# Designing a minibinder for a ClbS/DfsB family protein

The target is a ClbS/DfsB family four-helix bundle protein from Chloroflexota. Its binding site combines strands bearing aromatic and charged side chains with neighboring loops and helices.

Target sequence: MTKSKLLNWLREEYTQWEAFFAQIEPERMEQPGVAGHWSIKDIVAHLNDWQPKLIASIQAAQRGEPEPPPPWPAHLQTDDEINAWMYENNRGRSVQEVLDESRRLFQQFLAVIEGLPDDVRIEDVHHGGRIYYLVWLGEKRFPVGEFFDHFHDDHEPEIRAWLAQAKNQ

The starting binder has 74 residues in three helices: SEEERKKKNAKEVKEAMEMLKELEKDPDPELGFKFLKAENKLEQQKFITEEQKKLLNKAAREVVKLSKEYRESQ

All structures here are computed, so every effect on binding is a prediction rather than a measurement. Each variant is built on the current lead, the best design so far, and compared with it. Residues belong to the binder unless marked as the target's.

## 1. E30→S + E43→W + A60→W + R71→Y

Problem: In helix 2, E30 grazes target H127 and E43 grazes target R141. In helix 3, A60 brushes target W136 and R141, while R71 rests against target H126. Is E30→S + E43→W + A60→W + R71→Y better, worse or a tie?

Solution: Far worse, by prediction, so the starting design stays. No reliable binding pose emerges. Two bulky tryptophans may crowd target R141, but no single substitution can be blamed.

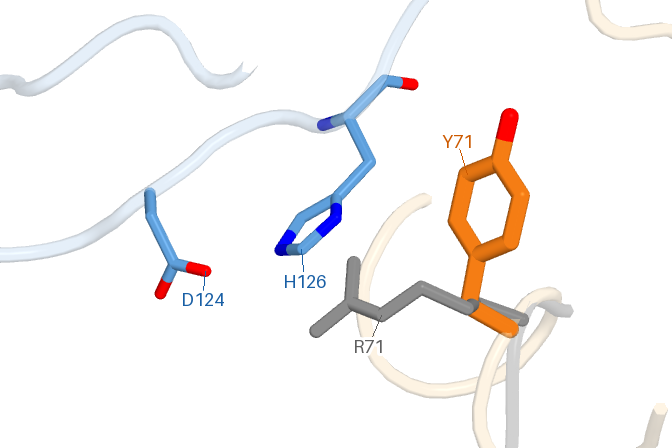
R71→Y, overlaid on the earlier design's pose near target D124 and H126, with the old side chain gray, the new one orange and target residues blue. These views use one predicted model apiece and draw its polar contacts as dashes; the text follows the consensus of the predictions, so the two can differ.

## 2. N40→Y

Problem: N40, in helix 2, only skims target R141, P143 and E146. What is N40→Y likely to do to binding?

Solution: Likely enhance it greatly, and this becomes the current lead. Y40 lies against target R141 and P143, whose nonpolar portions plausibly suit a broad ring. Elsewhere, E30 gains a hydrogen bond to the target's G128 backbone, L36 meets target Y132, and K41 pairs with target D79. R61 loses its bond to the target's G138 backbone.

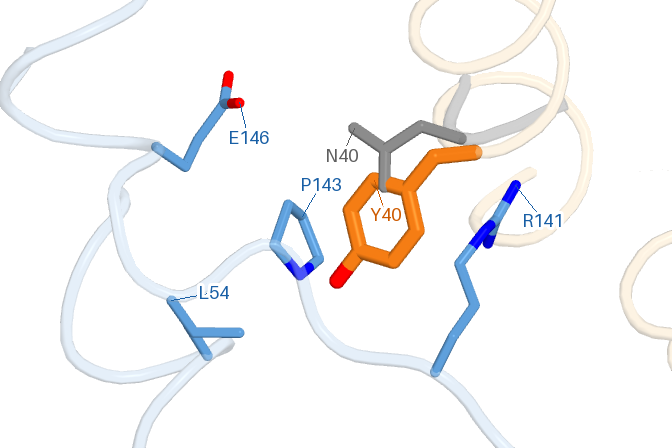
N40→Y beside target L54, R141, P143 and E146.

## 3. R61→N

Problem: R61, in helix 3, leans on target W136, close to the like charge of target R121. After R61→N, how well does the binder bind?

Solution: Probably about as well as before, so R61 stays. N61 keeps the packing and hydrogen-bonds to target R121, while Y40 slips off target R141. Gains and losses may cancel.

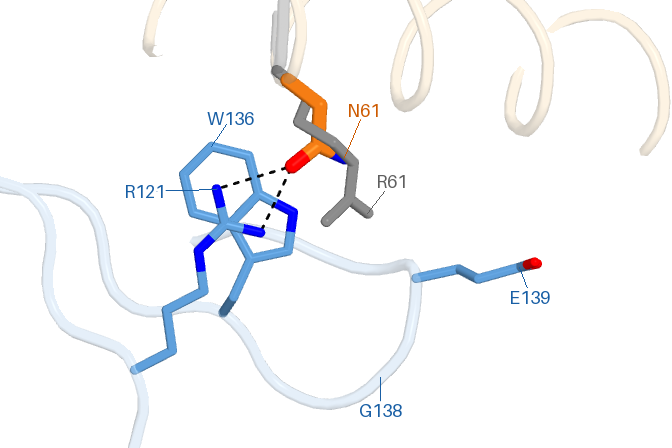
R61→N among target R121, W136, G138 and E139.

## 4. Y40→F

Problem: Y40 sits against target R141 and P143. Plainly, does Y40→F, which removes only a hydroxyl, help or harm binding?

Solution: It harms predicted binding severely, and Y40 remains. F40 keeps both contacts, but E30 loses its bond to target G128 and L36 leaves target Y132. The hydroxyl may help seat helix 2, though no direct contact explains how.

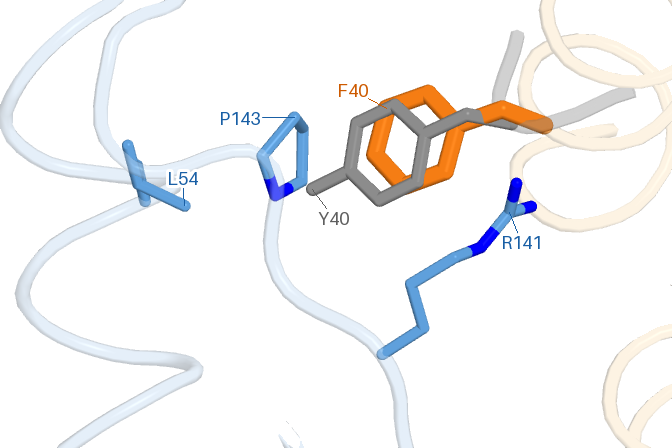
Y40→F with target L54, R141 and P143.

## 5. Y40→M + K41→N + E43→S + R61→Y

Problem: Y40 contacts target R141 and P143, K41 and E43 form salt bridges with target D79 and R141 respectively, and R61 touches target W136. Would you expect Y40→M + K41→N + E43→S + R61→Y to help engagement?

Solution: No, it should hinder engagement badly, and the current lead stands. The binder finds no dependable pose. Removing a ring and two salt bridges together may be too much, though the individual effects cannot be separated.

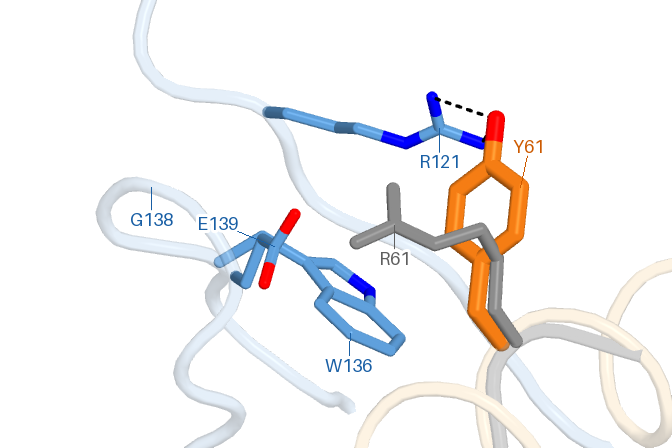
R61→Y near target R121, W136, G138 and E139.

## 6. R5→L

Problem: R5, in helix 1, makes no lasting target contact. Suppose R5→L is introduced: what happens to binding?

Solution: It likely improves, and L5 joins the current lead. Leucine settles against Q77 in a target loop, perhaps extending the interface by covering the nonpolar stem of that glutamine.

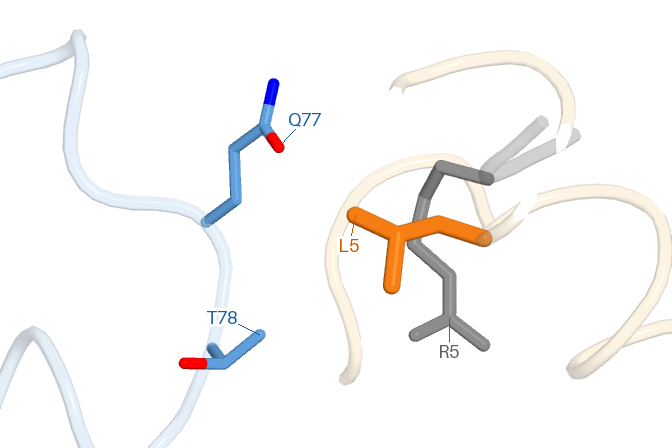
R5→L next to target Q77 and T78.

## 7. Y40→V

Problem: The Y40 ring spans target R141 and P143. Which tag fits Y40→V: better, worse or tie?

Solution: Worse, by a wide computed margin, so tyrosine is kept. V40 reaches only target P143. Despite new contacts elsewhere, E30, K41 and Q44 lose their polar links to target G128, D79 and K53 respectively. Short, branched valine probably seats the helix differently.

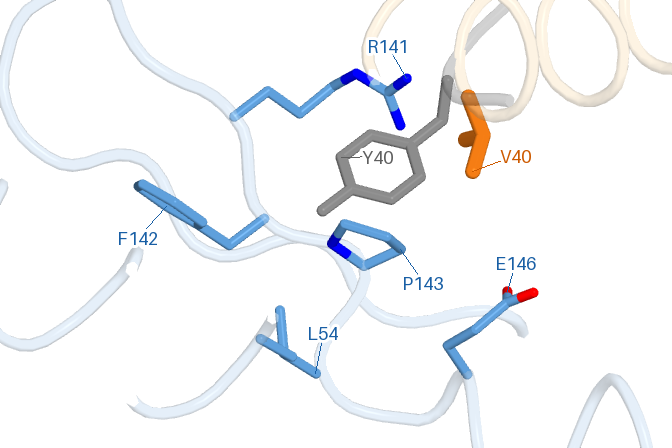
Y40→V amid target L54, R141, F142, P143 and E146.

## 8. F33→Y

Problem: F33, in helix 2, nestles against target H127 and Y132. What is the likely effect of F33→Y on binding?

Solution: Likely next to nothing, and the current lead is unchanged. Y33 keeps both contacts and adds packing and a hydrogen bond with target D153. That bond may only repay the cost of taking polar groups out of water.

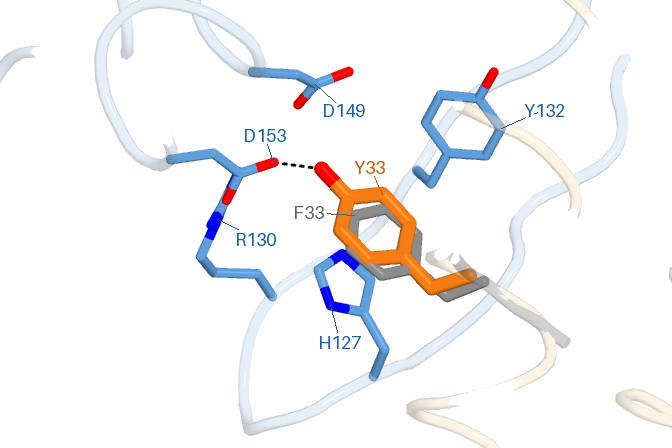
F33→Y with target H127, R130, Y132, D149 and D153.

## 9. E22→A + F33→Y + I48→V + K68→R

Problem: E22 in helix 1 and I48 in a loop have no persistent target contacts. F33 touches target H127 and Y132, and K68 in helix 3 forms a salt bridge with target E123. After E22→A + F33→Y + I48→V + K68→R, how well does the binder bind?

Solution: Probably better than before, and all four carry forward. Y33 hydrogen-bonds to target R130 and D153, R68 preserves the salt bridge, and A22 and V48 stay off the interface. Since F33→Y alone ties, the gain presumably involves the other substitutions, but none is isolated.

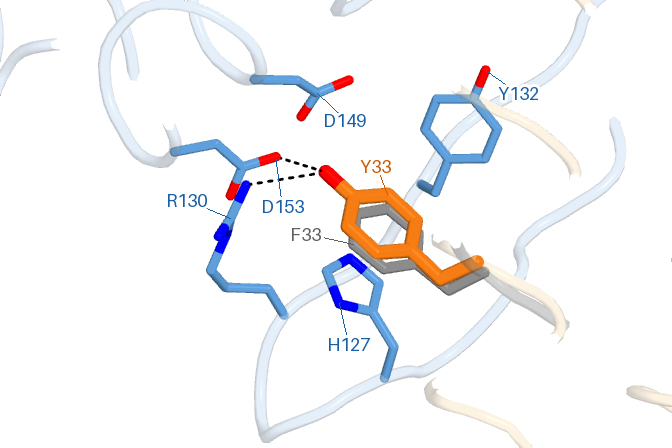
F33→Y surrounded by target H127, R130, Y132, D149 and D153.

## 10. A60→G

Problem: The methyl group of A60, in helix 3, now presses on target R141. In plain terms, does A60→G help or harm binding?

Solution: Neither, really, as modelled, so A60 stays. G60 hardly reaches that arginine, Y40 shifts from target R141 to E146, and K37 trades target D153 for E146. K41 loses its salt bridge, while L5 gains target T78. The exchanges seem to balance.

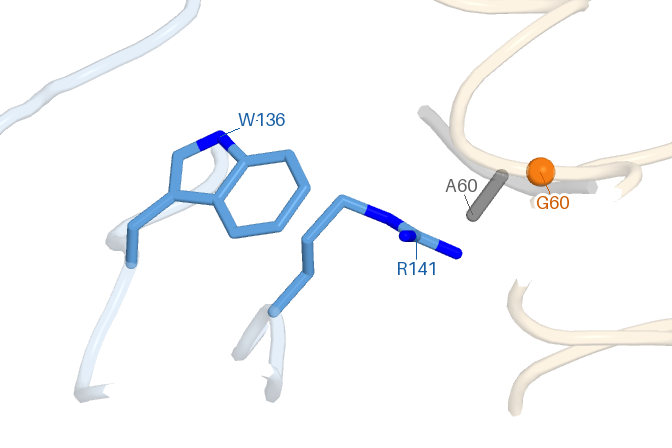
A60→G beside target W136 and R141.

## 11. E43→M + Q44→W + A60→V + S67→K

Problem: In helix 2, E43 pairs with target R141 and Q44 hydrogen-bonds to target K53. In helix 3, A60 touches target R141 and S67 brushes target V125 and H126. Should E43→M + Q44→W + A60→V + S67→K help the binder engage?

Solution: No, it is expected to hinder engagement sharply, and none is kept. No convincing complex forms. Lost polar partners and added bulk could both contribute.

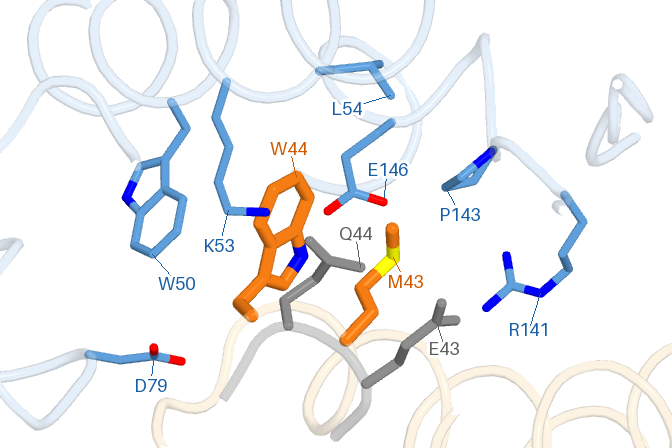
Q44→W + E43→M near target W50, K53, L54, D79, R141, P143 and E146.

## 12. F47→Y

Problem: F47, in the loop after helix 2, lightly touches target Q77. If F47→Y is introduced, what happens to binding?

Solution: It probably weakens, so F47 is retained. Y47 gains a hydrogen bond to target Q77, so the contacts do not explain the decline.

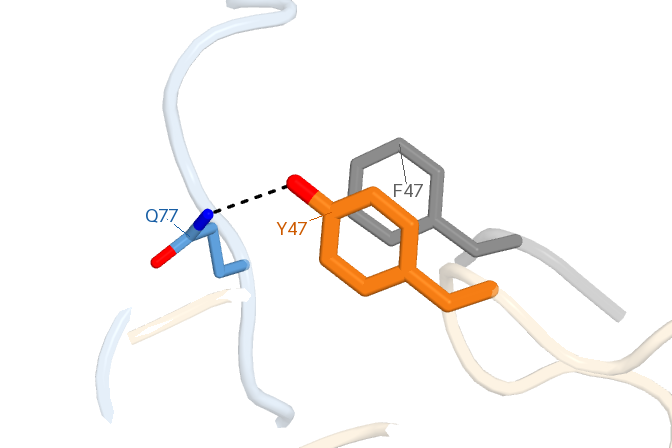
F47→Y next to target Q77.

## 13. K65→D

Problem: K65, in helix 3, has no stable partner on the target. Would you tag K65→D better, worse or tie?

Solution: A predicted tie, leaving K65 in place. D65 also finds no partner, which probably explains why the charge reversal is tolerated.

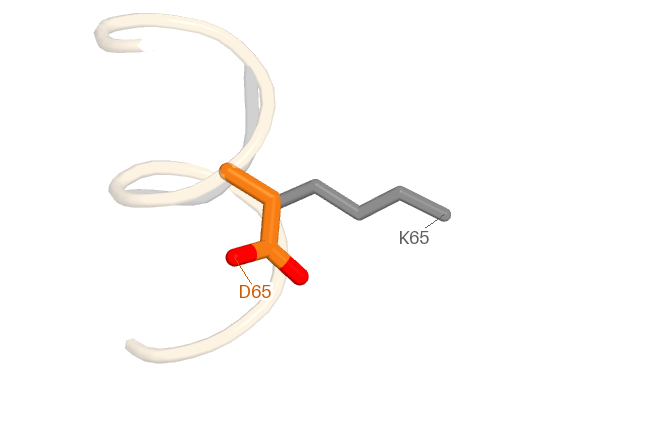
K65→D, with no target residue near enough to draw.

## 14. Q45→L

Problem: Q45, in the loop after helix 2, hydrogen-bonds to target D79. What is Q45→L likely to do to binding?

Solution: Likely diminish it greatly, so Q45 stays. Leucine's side chain cannot hydrogen-bond and loses touch with the target. K46 also leaves target Q77, and N57 swaps its bonds to target R141 for a bond to the target's E139 backbone. The glutamine may anchor this loop.

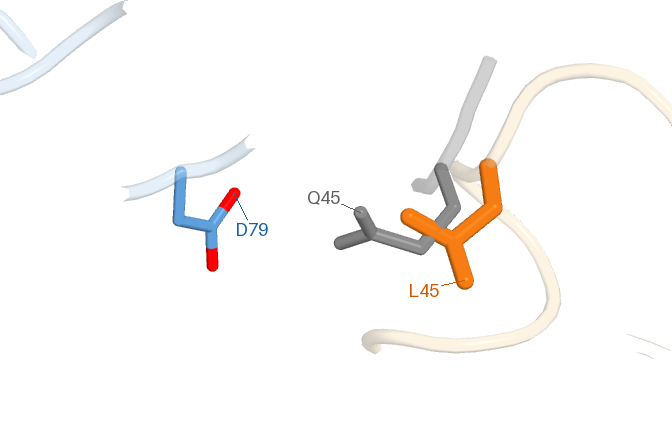
Q45→L beside target D79.

## 15. K41→M

Problem: K41, in helix 2, forms a salt bridge with target D79. How well does the binder bind after K41→M?

Solution: Probably about as well as before, and K41 remains. M41 only grazes the aspartate and Y33 loses its bond to target R130, while K37 gains a bridge to target D154. The new pairing may compensate.

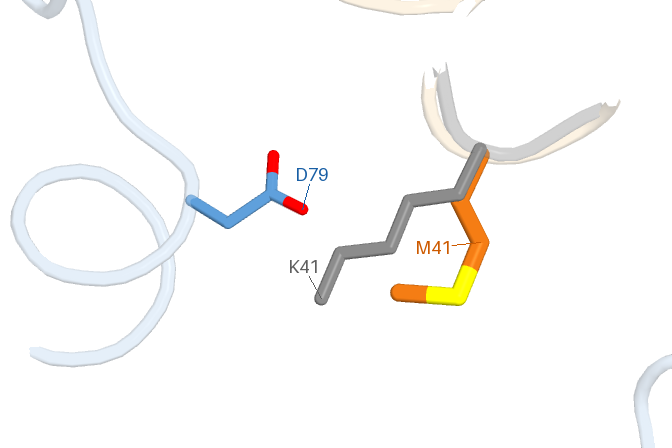
K41→M near target D79.

## 16. R71→K

Problem: R71, in helix 3, lies against target H126 and hydrogen-bonds to it. Put simply, does R71→K help or harm binding?

Solution: Neither, by prediction, so R71 is kept. K71 makes both contacts, suggesting that either long, basic side chain serves. Y33 loses its bond to target R130 at no evident cost.

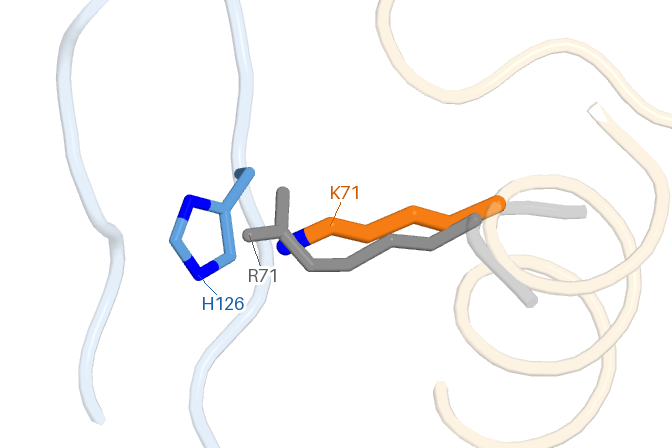
R71→K against target H126.

## What this target wants from a binder

The overall best design is variant 9, predicted to bind far better than the start. It carries R5→L + E22→A + F33→Y + N40→Y + I48→V + K68→R.

Final sequence: SEEELKKKNAKEVKEAMEMLKALEKDPDPELGYKFLKAEYKLEQQKFVTEEQKKLLNKAAREVVKLSREYRESQ

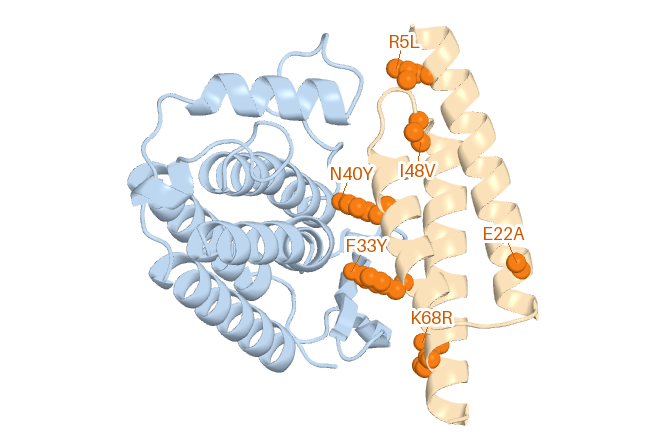
The whole final complex, with the target pale blue, the binder pale orange and side chains that differ from the start as orange spheres.

Above all, the predictions favor tyrosine at binder position 40, against target R141 and P143, and glutamine at 45, bonded to target D79. Leucine at 5 adds useful packing against target Q77.

Around these, the modelled interface uses an aromatic ring at 33 against target H127 and Y132, and nonpolar L36 and V64 against target V125. Acidic E39 and E43 and polar N57 engage target R141, Q44 bonds to target K53, and a basic residue at 68 meets target E123. Positions 41, 60, 61, 65 and 71 each tolerate the single substitution tried.

The predictions argue against phenylalanine or valine at 40, leucine at 45 and tyrosine at 47. They also disfavor combinations that add bulk or strip polar contacts around target R141. An extra hydrogen bond alone is no assurance of better predicted binding.